The target is an archaeal Nudix hydrolase domain-containing protein, with this sequence: MHRVVSKVMIVNSDNHVLMAKVSRGFFTGYWTLPGGFVDYGEHPREAAVREAMEELGVDIAIDDPKGETGDAFGENDGAIIREEVFNDDGINWVSFTYRCKGEFRDDELIPKNDEIEEARWFTKSEALKVAVSIFDIEAIQKSL

The starting minibinder has this sequence: SQEEKKKAALEALKIVYITGLELEEEIDPDSEEGKKLKKLLHALAEIYKAIIAGDFEKAEKLIKELL

Computed backbone of the complex, before any changes:
């Protein structure tokens, strides 16, 4: 079974990243970048936008850079900053992480589902301390 | 080289991590098995952070604690 996961690193003008505190599952009590599985017929960018609204209550836009991958902060807003394909020994994962700009006040961060307890802005150093997903850690280290 | 070994170690950690995530749908996170898997996934993240920070002694210690 192939799984496609799409995530987004939302960064404000202070270079803080928006993260979500998970309320259930294997990362309960920890902070992750917003995202989730890509639905049938949905583009990974569309999934990242949908998940941001569902998990954080925020309306973001991710540009369509014709699929080019960027690895430098600020040069590839909306670009894929991380992609991973594993198809080895029965493991079938596809994962994308996008980067976009966003400005949201704390009182606008309203989780719309029961998977997220709260959302908060983090500096790079704070985000690396609280992140527990290896893919999130990689994205934050390389692009924030 | 040291950079080549670092990259290989990080890639191996990602494979083990993804393998653990495949079990996520089969295991209740609140069961005894789920609690053990949660601890494993968190330990892998800490090892990953140690490696990217260049703290290979800490990474090696954490790996030995898993075994």
């Amino acid at each position: 079974m192939h799984r496609v996961v799409s995530k987004v690193m939302i960064v404000n003008s202070d270079n803080h990243v928006l993260m979500a505190k998970v309320s259930r599952g294997f990362f309960t009590g920890y902070w992750t970048l917003p995202g989730g599985f890509v639905d049938y017929g949905e583009h990974p960018r569309e999934a990242a936008v949908r998940e941001a609204m569902e998990e954080l209550g925020v309306d973001i836009a991710i540009d369509d850079p014709k699929g080019e991958t960027g690895d430098a902060f600020g040069e590839n807003d909306g670009a894929i900053i991380r992609e991973e394909v594993f198809n080895d020994d029965g493991i079938n994962w596809v994962s994308f992480t996008y980067r976009c700009k966003g400005e949201f006040r704390d009182d606008e961060l309203i989780p719309k589902n029961d998977e997220i307890e709260e959302a908060r802005w983090f500096t790079k150093s704070e985000a690396l301390k609280v992140a527990v997903s290896i893919f999130d850690i990689e994205a934050i280290q390389k692009s924030l | 080289s040291q950079e080549e070994k670092k990259k290989a170690a990080l890639e191996a950690l990602k494979i083990v991590y993804i393998t653990g995530l495949e079990l996520e749908e089969e295991i209740d996170p609140d069961s005894e098995e789920g609690k053990k898997l949660k601890k494993l996934l968190h330990a892998l993240a800490e090892i990953y952070k140690a490696i990217i920070a260049g703290d290979f002694e800490k990474a090696e210690k954490l790996i030995k604690e898993l075994l």

Nothing here is measured in an experiment: the structures and the effects on binding are all computational predictions.

Our first mutant is L44→R, in the binder's second helix, where the leucine only grazes the target's I134. As a result of this replacement, predicted affinity is lost, and the starting sequence remains our working design. The mutant cannot be placed reliably on the target, so we can only suspect that a long, charged side chain sits badly in a hydrophobic spot.

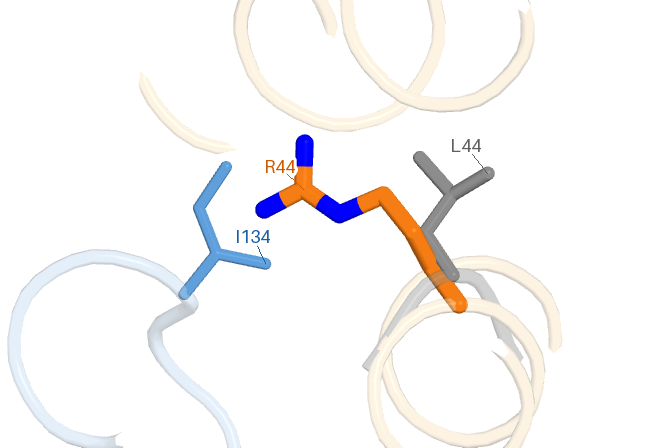
L44→R beside the target's I134, with the old side chain in gray, the new one in orange and the target in blue. Throughout, dashed lines are the polar contacts of just the one model drawn; the description keeps to bonds found in a majority of the models.

Next door is A45→V, where the alanine rests against the target's V132. The binder with this replacement is predicted to be a far stronger hit, and it becomes the working design. Valine keeps V132 and also reaches the target's Y30, probably filling space that alanine leaves open. Elsewhere, the binder's L10, Y17 and E24 pick up the target's I134, V132 and G25, respectively, while its K14 gives up a salt bridge to the target's E138.

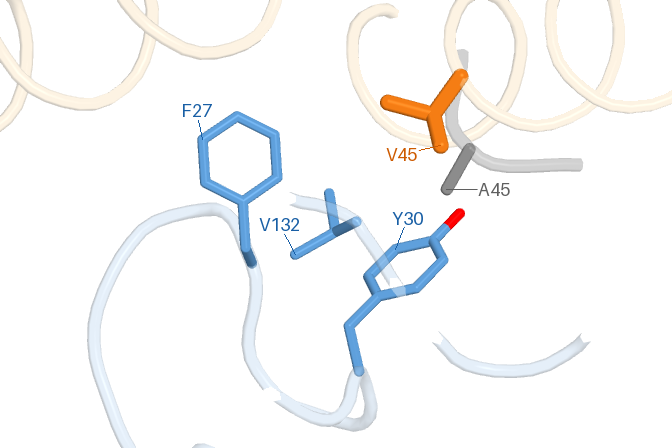
A45→V with the target's F27, Y30 and V132, the old binder laid onto the new pose.

Now take E26→T, at the end of the first helix, where the glutamate has no lasting contact with the target. With threonine, the binder is expected to bind much as before, so we keep E26. The new side chain finds no partner either, which is probably why it matters so little.

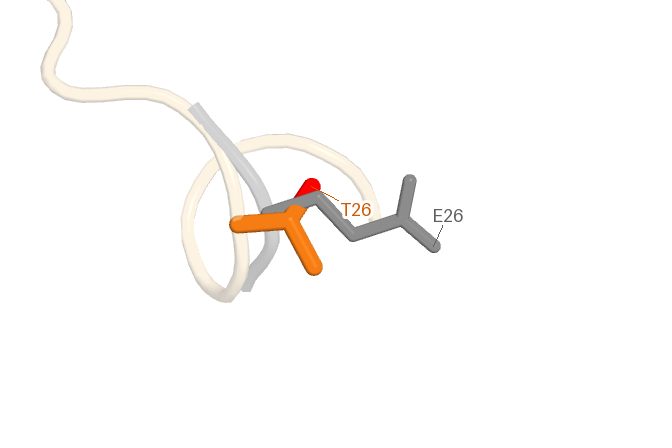
E26→T, with no target residue near enough to be drawn.

E22→P replaces a first-helix glutamate that brushes the target's R3, I91 and W93. Computed binding strength for this mutant is far lower than for the working design. Proline retains only a faint contact with R3. It also lacks the backbone NH that a helical hydrogen bond needs, so the likely cost is a disturbed helix.

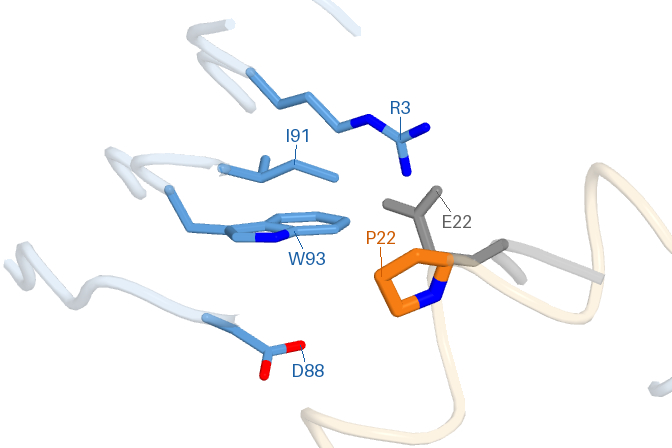
E22→P with the target's R3, D88, I91 and W93.

We replace the same lightly engaged glutamate again with E22→V. Introducing valine leaves predicted affinity essentially unchanged, and E22 stays. Valine makes no persistent contact with the target, which suggests that the glutamate's light contacts are dispensable and that proline's trouble lies in the backbone.

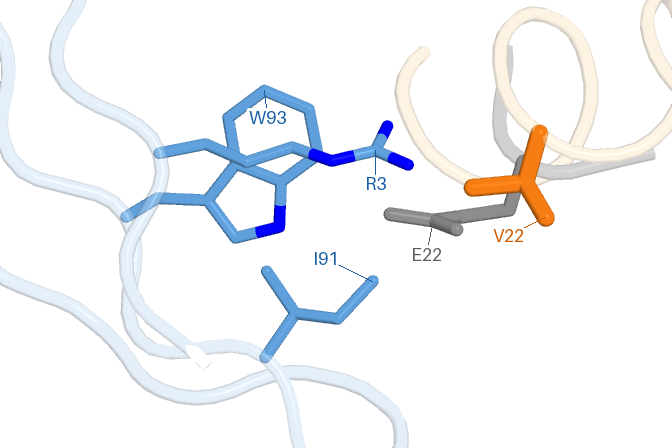
E22→V with the target's R3, I91 and W93.

In E24→Q, the outgoing first-helix glutamate lies against G25 and F26 in a target loop and hydrogen-bonds to the F26 backbone. As a result of the replacement, a great deal of predicted affinity is lost. Glutamine still touches F26, but G25 and the hydrogen bond are gone, and the binder's Y17 parts from the target's F27 and V132. Since the two side chains are similar in size, the carboxylate is probably what holds this loop.

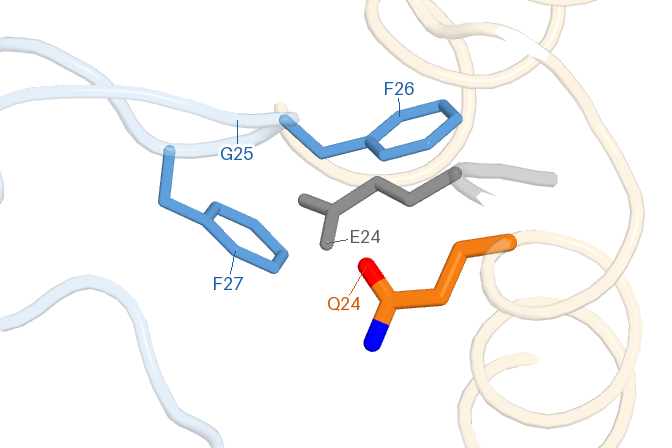
E24→Q with the target's G25, F26 and F27.

In the loop following the binder's first helix, I27→T replaces another residue that leans on the target's F26. This mutant is modelled as a far weaker hit than the working design. Threonine hardly reaches the ring, and the binder's L10 and K14 both lose the target's I134. A smaller, more polar side chain apparently makes a poor cover for this phenylalanine.

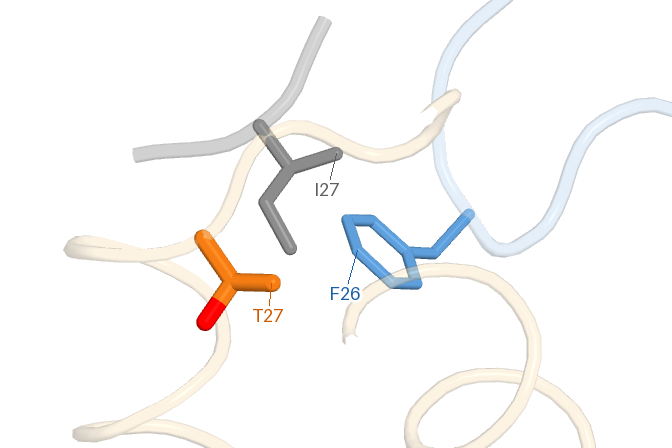
I27→T beside the target's F26.

Back on the second helix, E46→I replaces a glutamate that lies against the target's Y30 and hydrogen-bonds to it. With isoleucine, the binder is predicted to bind far less avidly. The new residue has no stable target contact, and the whole binder sits differently. Isoleucine's side chain cannot form hydrogen bonds, so we may infer that the link to Y30 helps set the binder's orientation.

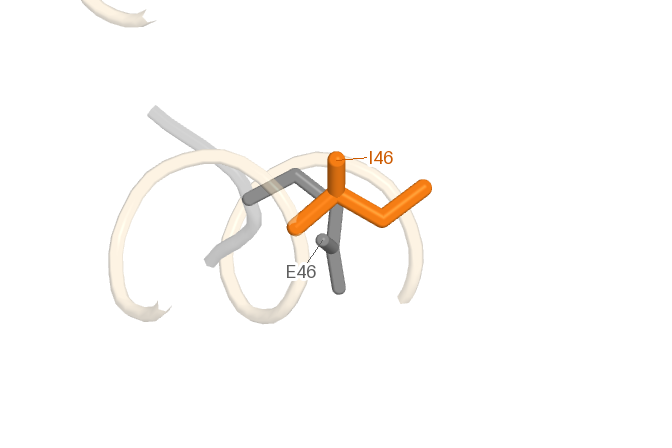
E46→I, the old binder laid onto the new pose, with no target residue near enough to be drawn.

K38→I, also in the second helix, replaces a lysine that rests on the target's F26. Predicted binding strength seems level with that of the working design, which keeps its lysine. Isoleucine meets the same ring, suggesting that this contact depends on hydrocarbon surface more than on charge.

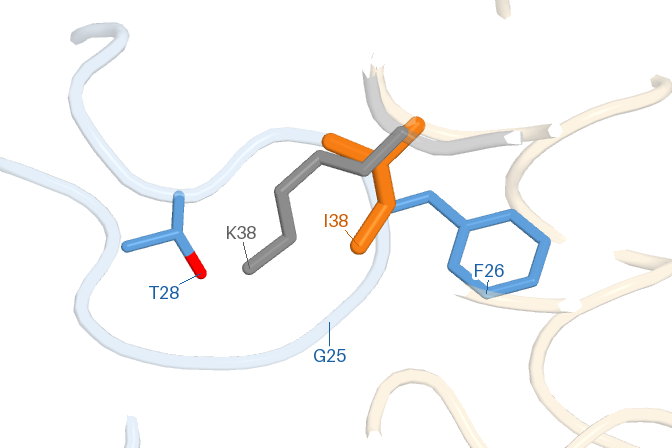
K38→I with the target's G25, F26 and T28.

With E24→I we return to the glutamate that touches the target's G25 and F26 and bonds to that loop's backbone. Introducing isoleucine greatly decreases predicted affinity. It contacts the target's F26 and F27 but, like glutamine, loses G25 and the hydrogen bond. Added hydrophobic contact apparently cannot make up for that polar anchor.

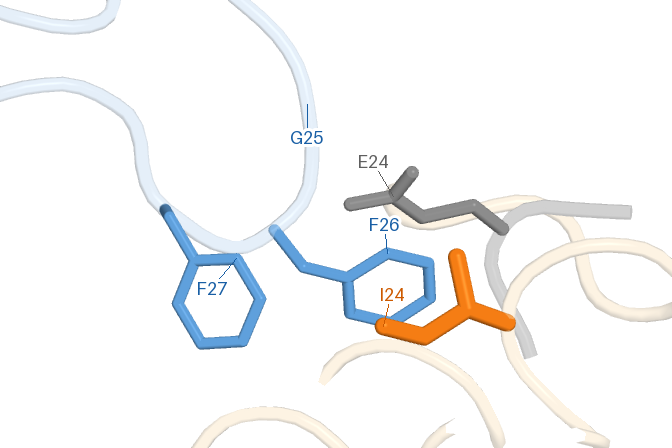
E24→I with the target's G25, F26 and F27.

E22→S puts a small polar residue in place of the glutamate that skims the target's R3, I91 and W93. As a result, predicted affinity is neither clearly gained nor lost, and we leave E22 as it is. Serine holds no target contact, and the binder's L21 slips off W93 at no evident cost. Again, this position seems undemanding, proline aside.

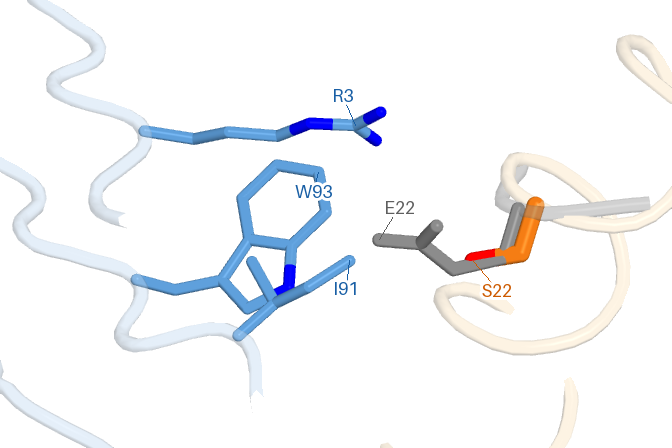
E22→S with the target's R3, I91 and W93.

L37→S shortens a second-helix leucine that sits against the target's F26. The binder with serine is predicted to be a hit comparable to the working design, and is not carried forward. Serine scarcely meets F26, while the binder's Y17 and I18 gain the target's F135 and D88. Those gains may compensate, or position 37 may simply matter less to F26 than position 27 does.

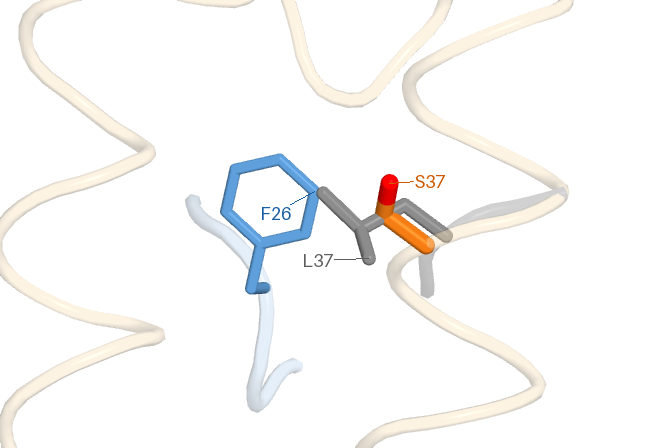
L37→S beside the target's F26.

A turn earlier in that helix, G34→Y adds a large ring where glycine only just reaches the target's F26. With tyrosine, the binder is expected to bind far less avidly. Yet the tyrosine lies against F26 and hydrogen-bonds to its backbone, so the local contacts do not explain the loss. Perhaps its bulk shifts the interface, since the binder's L10, Y17 and L21 lose the target's I134, V132 and F27, respectively.

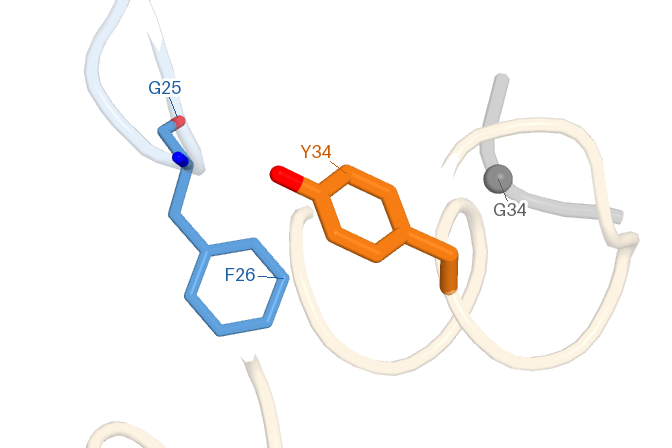
G34→Y with the target's G25 and F26.

On the first helix, L21→I changes the branching of a residue that contacts the target's F27 and W93. Computed binding strength for this mutant is higher than for the working design, so I21 is carried forward alongside V45. Isoleucine keeps both partners and adds the target's F37. Its shape probably fits this aromatic cluster better, at no extra size.

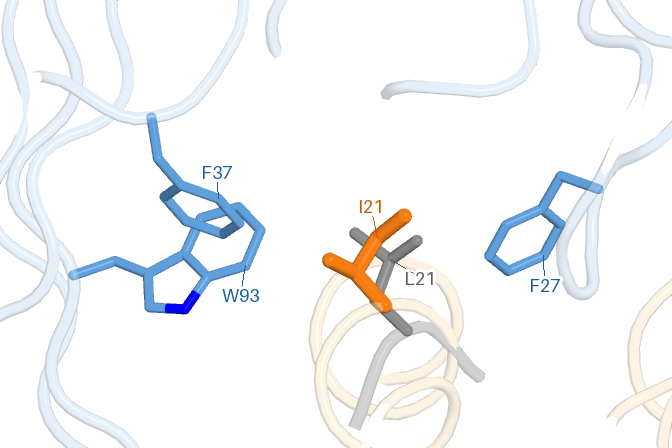
L21→I with the target's F27, F37 and W93.

From this working design we try L37→M, revisiting the leucine next to the target's F26. Introducing methionine leaves predicted affinity about where it is, and leucine stays. Methionine covers the same ring. Together with the serine mutant, this suggests a tolerant position.

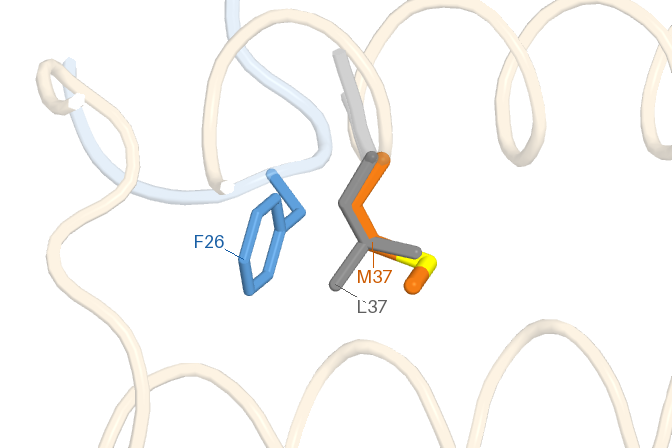
L37→M beside the target's F26.

L10→I alters a first-helix leucine in contact with the target's I134. As a result, predicted affinity is gained, and I10 joins I21 and V45 in the working design. Isoleucine has the same partner, so its own contacts do not explain the gain. The binder's Y17 now reaches the target's F135, however, which may reflect a better seating of the helix.

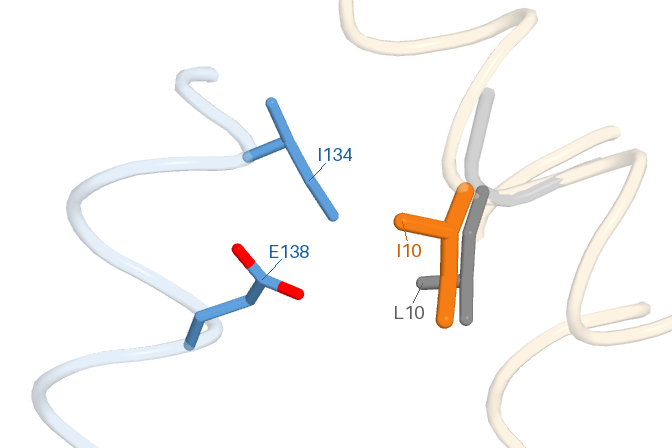
L10→I with the target's I134 and E138.

Y17→F removes the hydroxyl from that tyrosine, which nestles among the target's F27, W93, V132, S133 and F135. The binder with phenylalanine is predicted to be a weaker hit than the working design. The ring keeps F27, V132 and S133 but loses W93 and F135, so the hydroxyl probably supplies the reach to span this site.

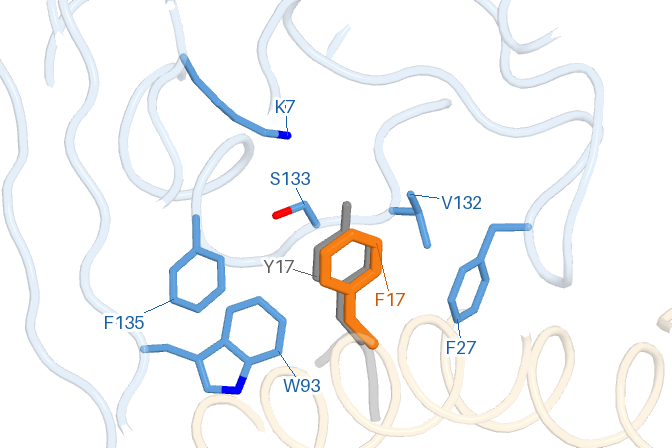
Y17→F with the target's K7, F27, W93, V132, S133 and F135.

V45→A restores the original alanine where valine touches the target's Y30 and V132. With this replacement, the binder is predicted to bind far less avidly, and valine stays. Alanine holds only V132, while the binder's I10 and L13 lose the target's I134 and its Y17 moves from the target's V132 to I134. Valine thus seems to help position the first helix too, even with I10 and I21 present.

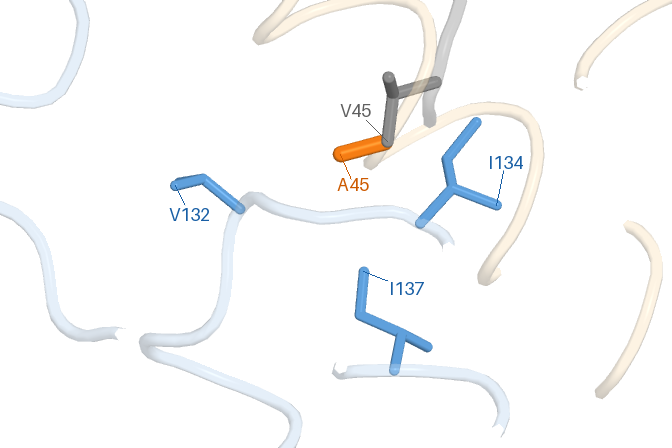
V45→A with the target's V132, I134 and I137, the old binder laid onto the new pose.

The best design overall carries L10→I, L21→I and A45→V. Its interface is modelled with confidence, and it is predicted to bind far more strongly than the starting binder. Here is its sequence: SQEEKKKAAIEALKIVYITGIELEEEIDPDSEEGKKLKKLLHALVEIYKAIIAGDFEKAEKLIKELL

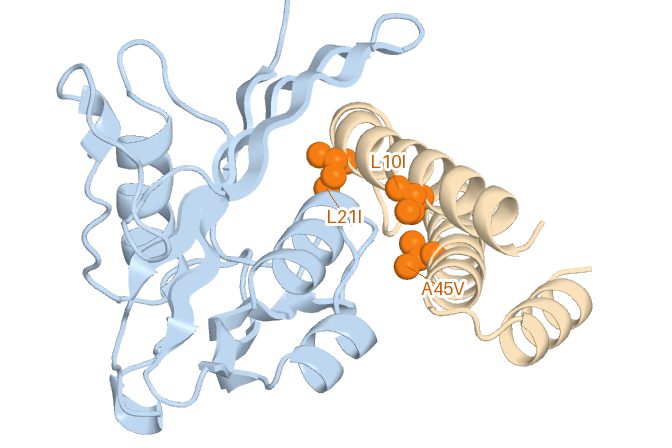
The whole final complex, with the target in pale blue, the binder in pale orange and the side chains that differ from the start as orange spheres.

So what does this target want from a binder? The predictions favor closely fitted hydrophobic side chains on two helices: valine at 45 against the target's Y30 and V132, isoleucine at 21 among its F27, F37 and W93, and isoleucine at 10 on its I134. They prefer tyrosine to phenylalanine at 17, where it reaches the target's W93 and F135, and isoleucine to threonine at 27, over the target's F26.

They also favor two polar anchors, the binder's E24 to the backbone of the target's F26 and its E46 to the target's Y30. Other modelled contacts go untested here, including the binder's K14 in a salt bridge with the target's E84, its I18 against the target's F86, W93 and F135, and its K49 bonded to the target's backbone at L128, K129 and A131.

Binder positions 26, 37 and 38 tolerate the replacements tried, and 22 accepts valine or serine. The predictions argue against proline at 22, arginine at 44, tyrosine in place of the glycine at 34, and giving up either anchoring glutamate. Nor do they reward every added contact: the salt bridge from the binder's K14 to the target's E138 returns in several of the mutants predicted to bind far more weakly. What they favor is a side chain that fits its own site while leaving the rest of the interface well seated.